The binder covers a mostly helical patch on a PAS sensor protein from Natrinema, where leucine, valine and tyrosine side chains lie among polar and charged neighbours.

The target sequence, which may be one domain of the protein, is: MSPGIYVLCIDDDPHYRELTATVLERRDDDLVVTTAETGREGLAIVDGEPDPDPDRGIDCVVSDYDMPGMDGLELFGAIRSRDLDVPFILFTGAGSAEIADEAISAGVTDYVRKGMGTDQYAELAARIETAVESDREDKR

The starting design, a 71-residue minibinder, is: SPDEMAVETNRRRIASLRQMIAQVERLKAALGGIDSPELNAELEMLRDILALFKRKYAAAQVRAAESRLRQ

Predicted starting complex, target first:
């Protein structure tokens, strides 16, 4: 049995933050979800703060786009500017073609639109697993 | 206050879960009584999460009430 997939979910809305984490973990036994309220908090966690355990690093970042201070694409840019190549998925209700085009051009790993049903979490879990599997194969 | 925010946050989560459950129930009804183990499992999972958020909601309500009594 492979080790778990450590997912960081970043969203400033406390409703979505815990709902997403809870549904993902209950749906998919392989996922272990940590949350952050802000892009800066998320960036610190990806860097290994406050708990720099080399055996428990973040395997995938899932971030909302619309966050005050540092939005999801600014966070992505900050992560990549540190030469961190962790899979990064935007999970957001901001579904305009302009945001999707910007995300694709920036090189985010994937983009998942928030919805009202449970199918959004089935999709998100599948995209996380695919992205992490691909990343782990590339790093072998 | 943090306790009153927690009450409202959990109310929103409960509302979201009820919408998801209703969606799954409508899908099951559309099957006309044909059993779907996948939809049954989904419904069970969502009901378990709903129960969790209901407990968090109740706990937040108690904390909010206790804070008001100390003032």
């Amino acid at each position: 049995m492979s080790p778990g997939i450590y997912v960081l979910c970043i969203d400033d809305d406390p409703h979505y933050r815990e709902l997403t984490a809870t549904v993902l973990e209950r749906r998919d036994d392989d996922l272990v979800v940590t949350t952050a309220e802000t892009g800066r908090e998320g960036l610190a966690i990806v860097d290994g703060e406050p708990d720099p355990d080399p055996d428990r690093g973040i395997d995938c970042v899932v971030s909302d786009y619309d966050m005050p201070g540092m939005d999801g694409l600014e966070l992505f840019g900050a992560i990549r500017s540190r030469d961190l190549d962790v899979p990064f998925i935007l999970f957001t209700g901001a579904g305009s073609a302009e945001i999707a085009d910007e995300a694709i051009s920036a090189g985010v790993t994937d983009y998942v639109r928030k919805g009202m049903g449970t199918d959004q979490y089935a999709e998100l879990a599948a995209r996380i697993e695919t992205a992490v599997e691909s990343d782990r194969e590339d790093k072998r | 206050s943090p306790d009153e925010m927690a009450v409202e946050t959990n109310r929103r989560r409960i509302a979201s879960l009820r919408q998801m459950i209703a969606q799954v129930e409508r899908l099951k009804a559309a099957l006309g009584g044909i059993d779907s183990p996948e939809l049954n499992a989904e419904l069970e999972m969502l009901r378990d999460i709903l129960a969790l958020f209901k407990r968090k909601y109740a706990a937040a309500q108690v904390r909010a009430a206790e804070s008001r009594l100390r003032q």

All structures and outcomes here are model predictions, untested by experiment.

From the binder's first helix, Arg12 and Arg13 form salt bridges with target Asp13 and Glu18, respectively, while Leu17 and Met20 rest on target Leu19. From the second, Met45, Ile49 and Phe53 lie along the target between Glu18 and Arg27. Each variant is made from the baseline, the best design so far, and compared with it.

Met20Leu/Leu46Gln replaces a methionine lying against target Leu19, Thr118 and Tyr121, and a leucine that grazes target Thr118. In predicted binding, the pair makes the binder far inferior to the baseline, and it is dropped. The variant cannot be placed reliably on the target. Leucine may lack methionine's reach, or glutamine may disturb nonpolar packing.

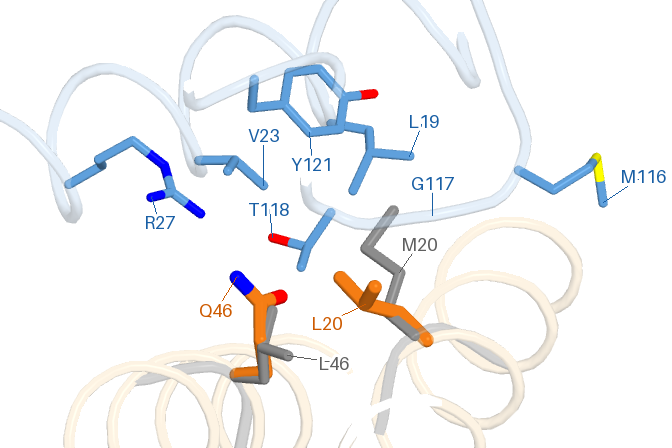
Met20Leu/Leu46Gln is overlaid on the earlier pose near target Leu19, Thr118 and Tyr121, with old side chains gray, new ones orange and target residues blue. Each close-up shows one of several predicted models, with close polar atoms joined by dashes; the discussion ignores those that don't recur across predictions.

Asp3Tyr/Ser36Asp alters a first-helix residue and a loop residue, neither in lasting contact with the target. With both in place, predicted binding is stronger, and this variant becomes the baseline. Neither new residue makes a lasting contact, so the interface does not explain the gain, and neither can be credited alone.

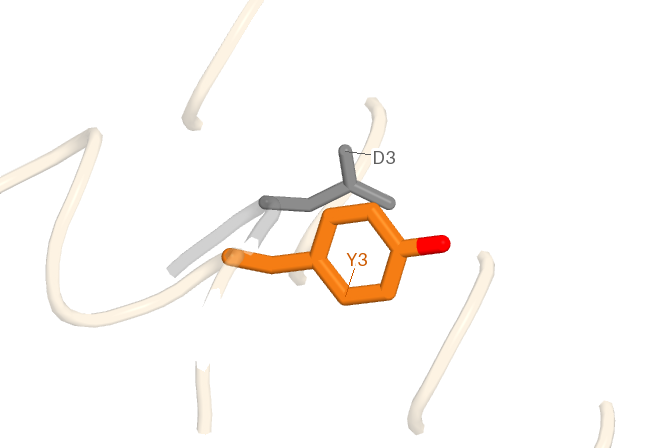
Asp3Tyr is shown, with no target residue near enough to draw.

Asn10Tyr/Ala59Glu changes one residue in each helix, again without persistent target contacts. Modelled binding trails the baseline by a wide margin. No dependable binding geometry emerges, and the original contacts offer no explanation.

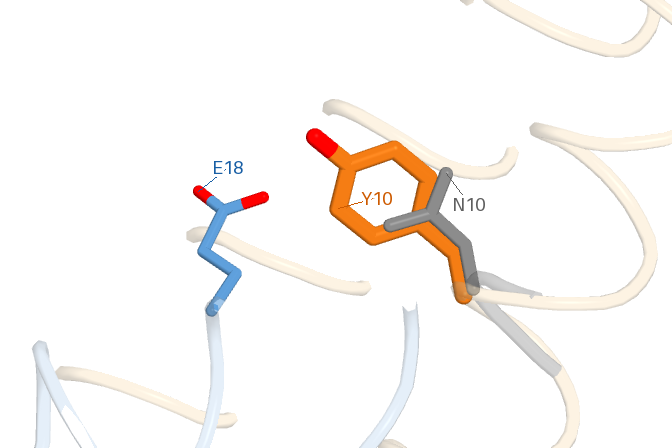
Asn10Tyr is overlaid on the earlier pose near target Glu18.

Ile49Glu puts an acid where the binder's isoleucine sits against target Thr22, Val23 and Arg26. This variant is predicted to be a much weaker binder, with no settled position on the target. Glutamate could in principle pair with the arginine, but burying its charge beside valine probably costs more.

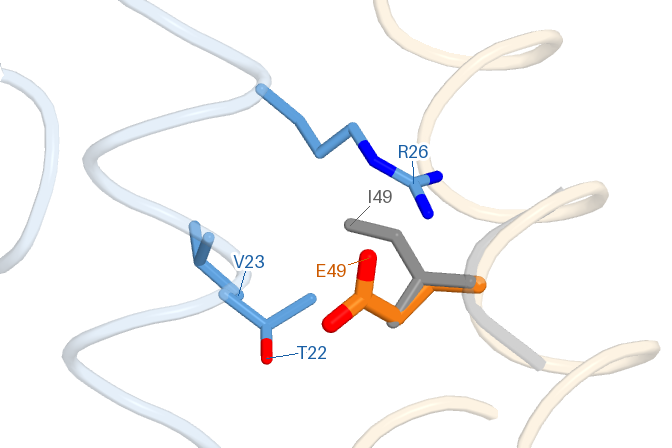
Ile49Glu is overlaid on the earlier pose beside target Thr22, Val23 and Arg26.

Asn10Tyr/Leu27Glu changes two first-helix residues that do not consistently touch the target. Per the model, binding moves sharply downward, and placement becomes uncertain. The recurring tyrosine is a suspect, though it has so far always come with a new glutamate.

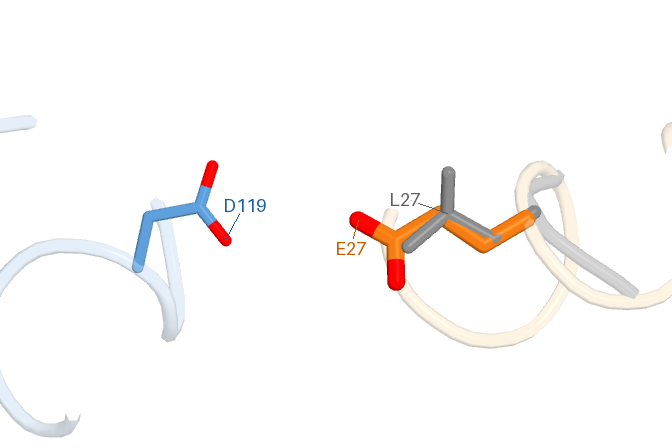
Leu27Glu is overlaid on the earlier pose near target Asp119.

Gln23Met/Val24Phe replaces a glutamine that touches target Gly117 and hydrogen-bonds to the Thr118 backbone, along with a valine that brushes Thr118. The pair is expected to leave binding far inferior to the baseline. Its contacts cannot be trusted, but methionine cannot reproduce that hydrogen bond, and phenylalanine may crowd the site.

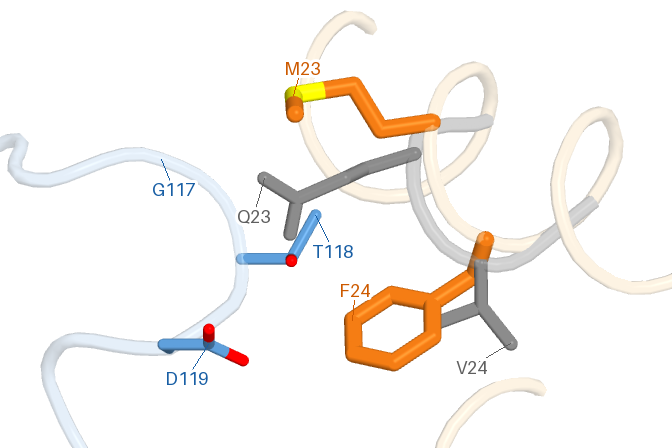
Gln23Met/Val24Phe is shown with target Gly117, Thr118 and Asp119.

Asn10Tyr now comes alone, at a position without a stable target contact. With it in place, predicted binding is much weaker and the complex is poorly defined. This substitution could therefore account for both earlier losses involving it, although its partners are not thereby shown to be harmless. A residue can matter for reasons its contacts do not reveal.

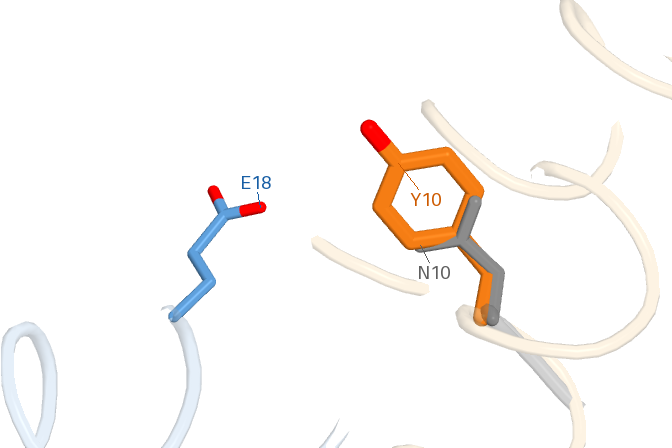
Asn10Tyr alone is overlaid on the earlier pose near target Glu18.

Arg12Lys/Leu17His changes the arginine that pairs with target Asp13 and contacts His15, and the leucine that meets target Leu19. Computed binding falls far behind the baseline, with no reliable docking. Lysine keeps the charge but loses arginine's flat, hydrogen-bonding head, while histidine brings polarity to a nonpolar contact. Either could be responsible.

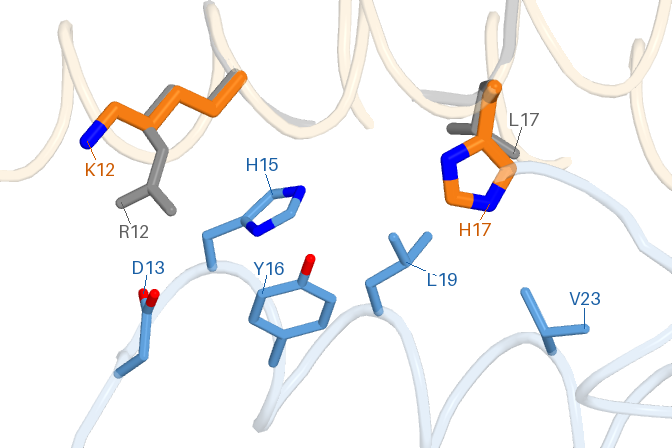
Arg12Lys/Leu17His is overlaid on the earlier pose near target Asp13, His15 and Leu19.

Ile49Pro replaces the isoleucine facing target Thr22, Val23 and Arg26. The variant is a far weaker binder in the model, and its position is unresolved. Proline lacks the backbone hydrogen that a helix uses for bonding, so it probably distorts the second helix as well as removing packing.

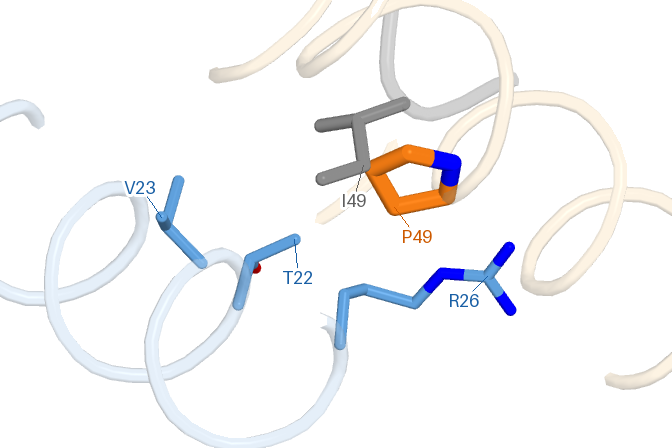
Ile49Pro is shown with target Thr22, Val23 and Arg26.

Ile49Tyr/Phe53Asn changes that same isoleucine and the phenylalanine covering target Glu18, Leu19 and Thr22. Predicted binding moves steeply downward, leaving no clear arrangement of the partners. Tyrosine may be too large for its site, and asparagine too small and polar to replace the ring.

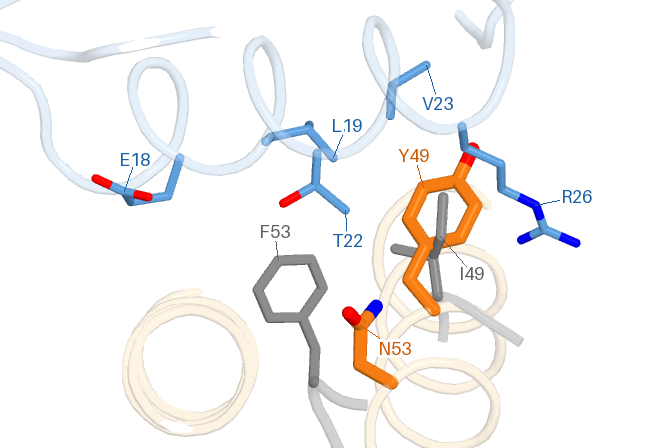
Ile49Tyr/Phe53Asn is shown with target Glu18, Leu19, Thr22, Val23 and Arg26.

Val24Tyr/Phe53Lys enlarges the valine skimming target Thr118 and puts a charge in place of the ring over target Leu19. The model rates its binding far inferior to the baseline and cannot position it securely. Lysine might reach target Glu18, but probably covers leucine poorly. Extra bulk at binder position 24 may also contribute.

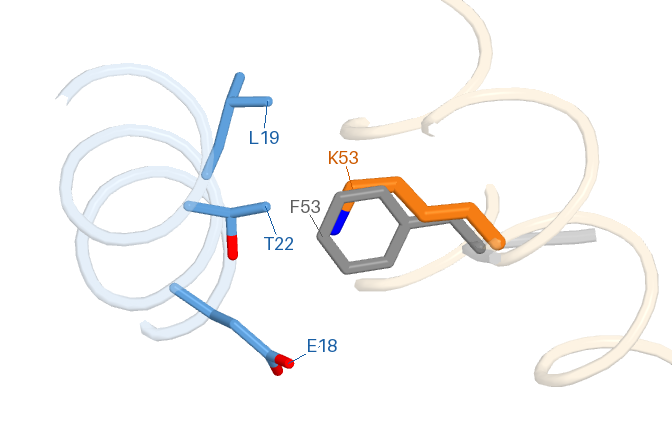
Phe53Lys is overlaid on the earlier pose near target Glu18, Leu19 and Thr22.

Ile49Val/Phe53Arg alters the two binder residues that share target Thr22, trimming one by a carbon and making the other positive. With both in place, binding is expected to be much weaker. No convincing complex forms in the model. Arginine is the more drastic change, but the valine's effect cannot be separated from it.

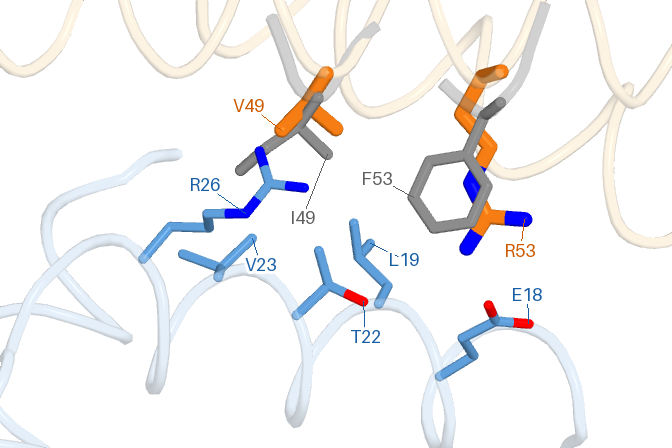
Ile49Val/Phe53Arg is overlaid on the earlier pose near target Leu19, Thr22 and Val23.

Met20Glu/Ile49Met replaces the methionine that, in this baseline, meets target Gly117, Thr118 and Tyr121, and the isoleucine beside target Val23. Modelled binding lags far behind, and the binding mode is uncertain. A charge may be costly against the target's tyrosine ring, and flexible methionine may fit less snugly than isoleucine.

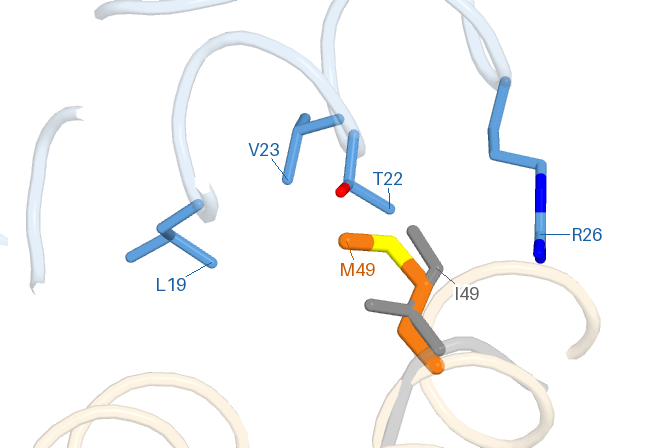
Ile49Met is overlaid on the earlier pose near target Leu19, Thr22, Val23 and Arg26.

Asp48Asn neutralizes a binder residue that only grazes target Arg26, while keeping its size. The variant is predicted to be a much weaker binder, without a well-defined placement. Charges attract beyond touching distance, so the aspartate may help by complementing the target's nearby arginines.

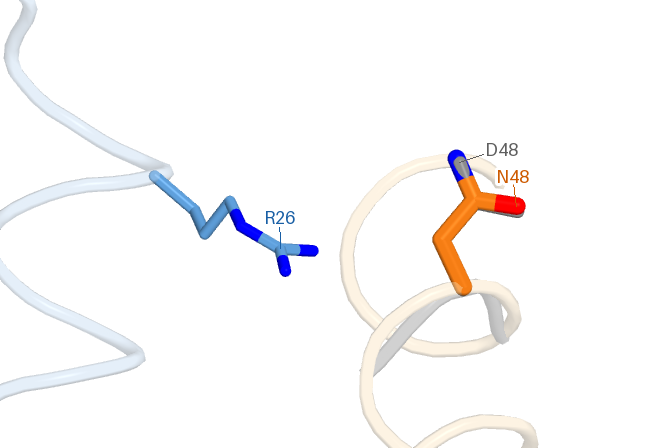
Asp48Asn is overlaid on the earlier pose beside target Arg26.

Asp48Tyr/Ile49His replaces that aspartate and its neighbour, which contacts target Thr22, Val23 and Arg26. Per the model, binding drops far below the baseline, and no trustworthy contacts emerge. Losing both the negative charge and the aliphatic side chain plausibly combines the problems seen in single substitutions.

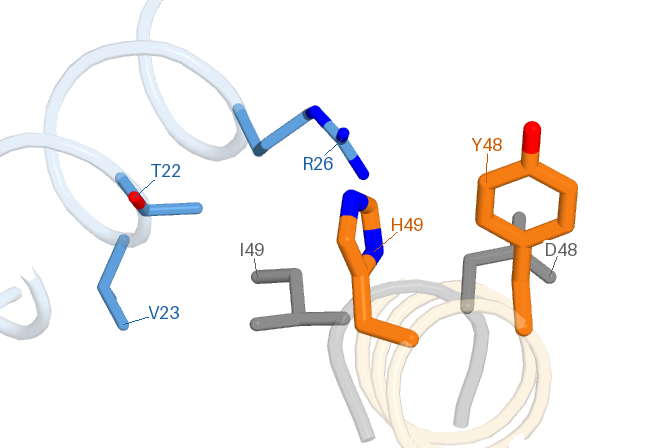
Asp48Tyr/Ile49His is overlaid on the earlier pose near target Thr22, Val23 and Arg26.

Thr9Val/Met45Asp changes a threonine against target Pro14 and His15, and a methionine along target Arg26 and Arg27. In computed binding, the pair makes the binder far inferior, with its location in doubt. Aspartate matches the arginines in charge but may be too short to lie along their hydrocarbon stems. The lost threonine hydroxyl could also matter.

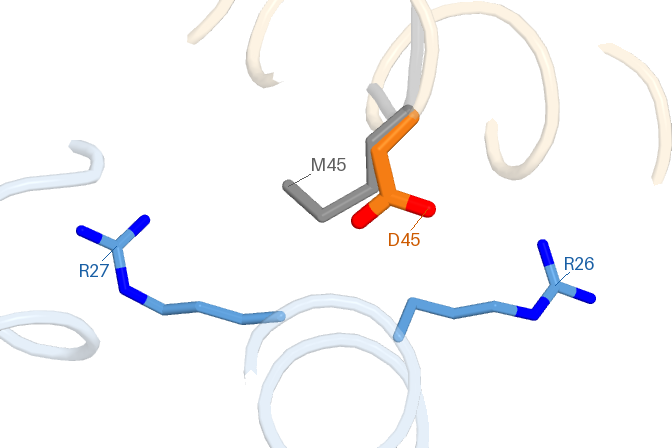
Met45Asp is overlaid on the earlier pose beside target Arg26 and Arg27.

Arg13Ile replaces an arginine that forms a salt bridge with target Glu18, hydrogen-bonds to the Pro14 backbone and leans on His15. With isoleucine in place, predicted binding is much stronger, and this variant becomes the baseline. Isoleucine gives up those polar bonds, still touches target His15 and Glu18, and adds Leu19. Binder Arg12 gains a hydrogen bond to target His15, while binder Thr9 and Phe53 lose touch with target His15 and Leu19, respectively. Covering the leucine with a compact nonpolar side chain is probably worth more than a salt bridge that competes with water.

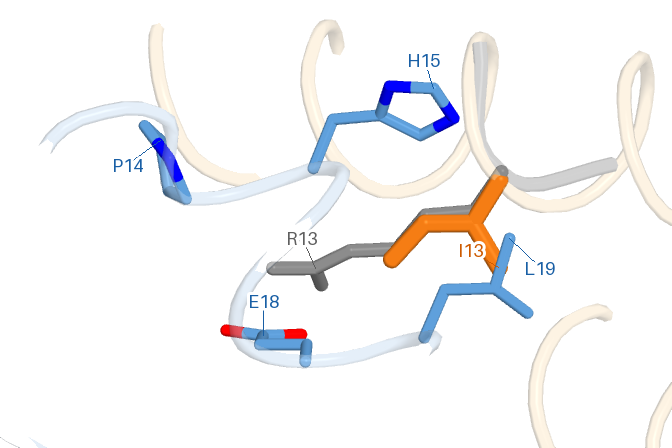
Arg13Ile is shown with target Pro14, His15, Glu18 and Leu19.

Met45Tyr puts a ring where methionine lies along target Arg26 and Arg27. Modelled binding trails the new baseline by a large margin. Tyrosine keeps both contacts and adds a hydrogen bond to the target Val23 backbone, but binder Met20 loses target Leu19 and binder Ile49 loses target Thr22. The rigid ring may shift the helices, gaining a local bond at the expense of packing elsewhere.

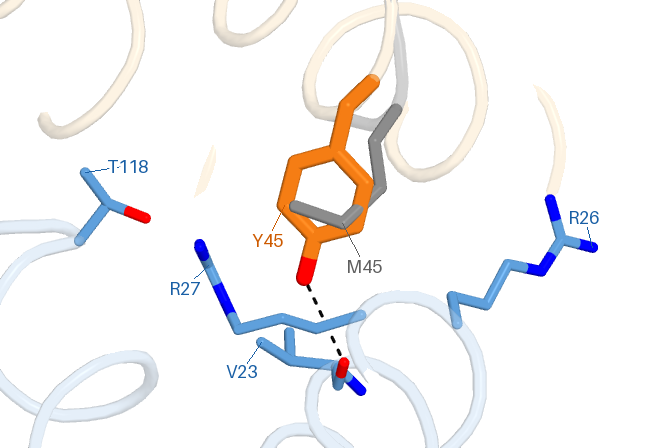
Met45Tyr is shown with target Val23, Arg26, Arg27 and Thr118.

The best design overall carries Asp3Tyr/Arg13Ile/Ser36Asp and is predicted to bind far better than the start, with a confidently modelled interface. Its sequence is: SPYEMAVETNRRIIASLRQMIAQVERLKAALGGIDDPELNAELEMLRDILALFKRKYAAAQVRAAESRLRQ

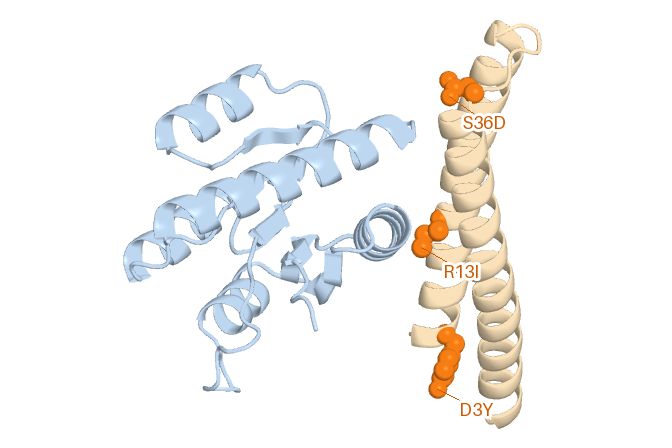
The final complex shows the target in pale blue and the binder in pale orange, with the Asp3Tyr/Arg13Ile/Ser36Asp side chains as orange spheres.

The predictions favor a nonpolar centre: binder Ile13, Leu17 and Met20 around target Leu19, Ile49 and Phe53 on target Thr22, and flexible Met45 along the target's arginines. Single substitutions support Ile13, Met45 and Ile49, whereas the others were changed only in pairs. Around this centre, the favored design keeps polar partners: binder Arg12 for target Asp13 and His15, Ser16 for target His15, Gln23 for the target Thr118 backbone, and Glu42 for target Arg27 and Thr118. The predictions also favor keeping binder Asn10, Asp48 and the Tyr3/Asp36 pair, despite little or no direct contact. They argue against glutamate or proline at binder position 49, tyrosine at 10 or 45 and, less directly, polar or charged side chains elsewhere in the centre, even where an opposite charge on the target seems to invite one.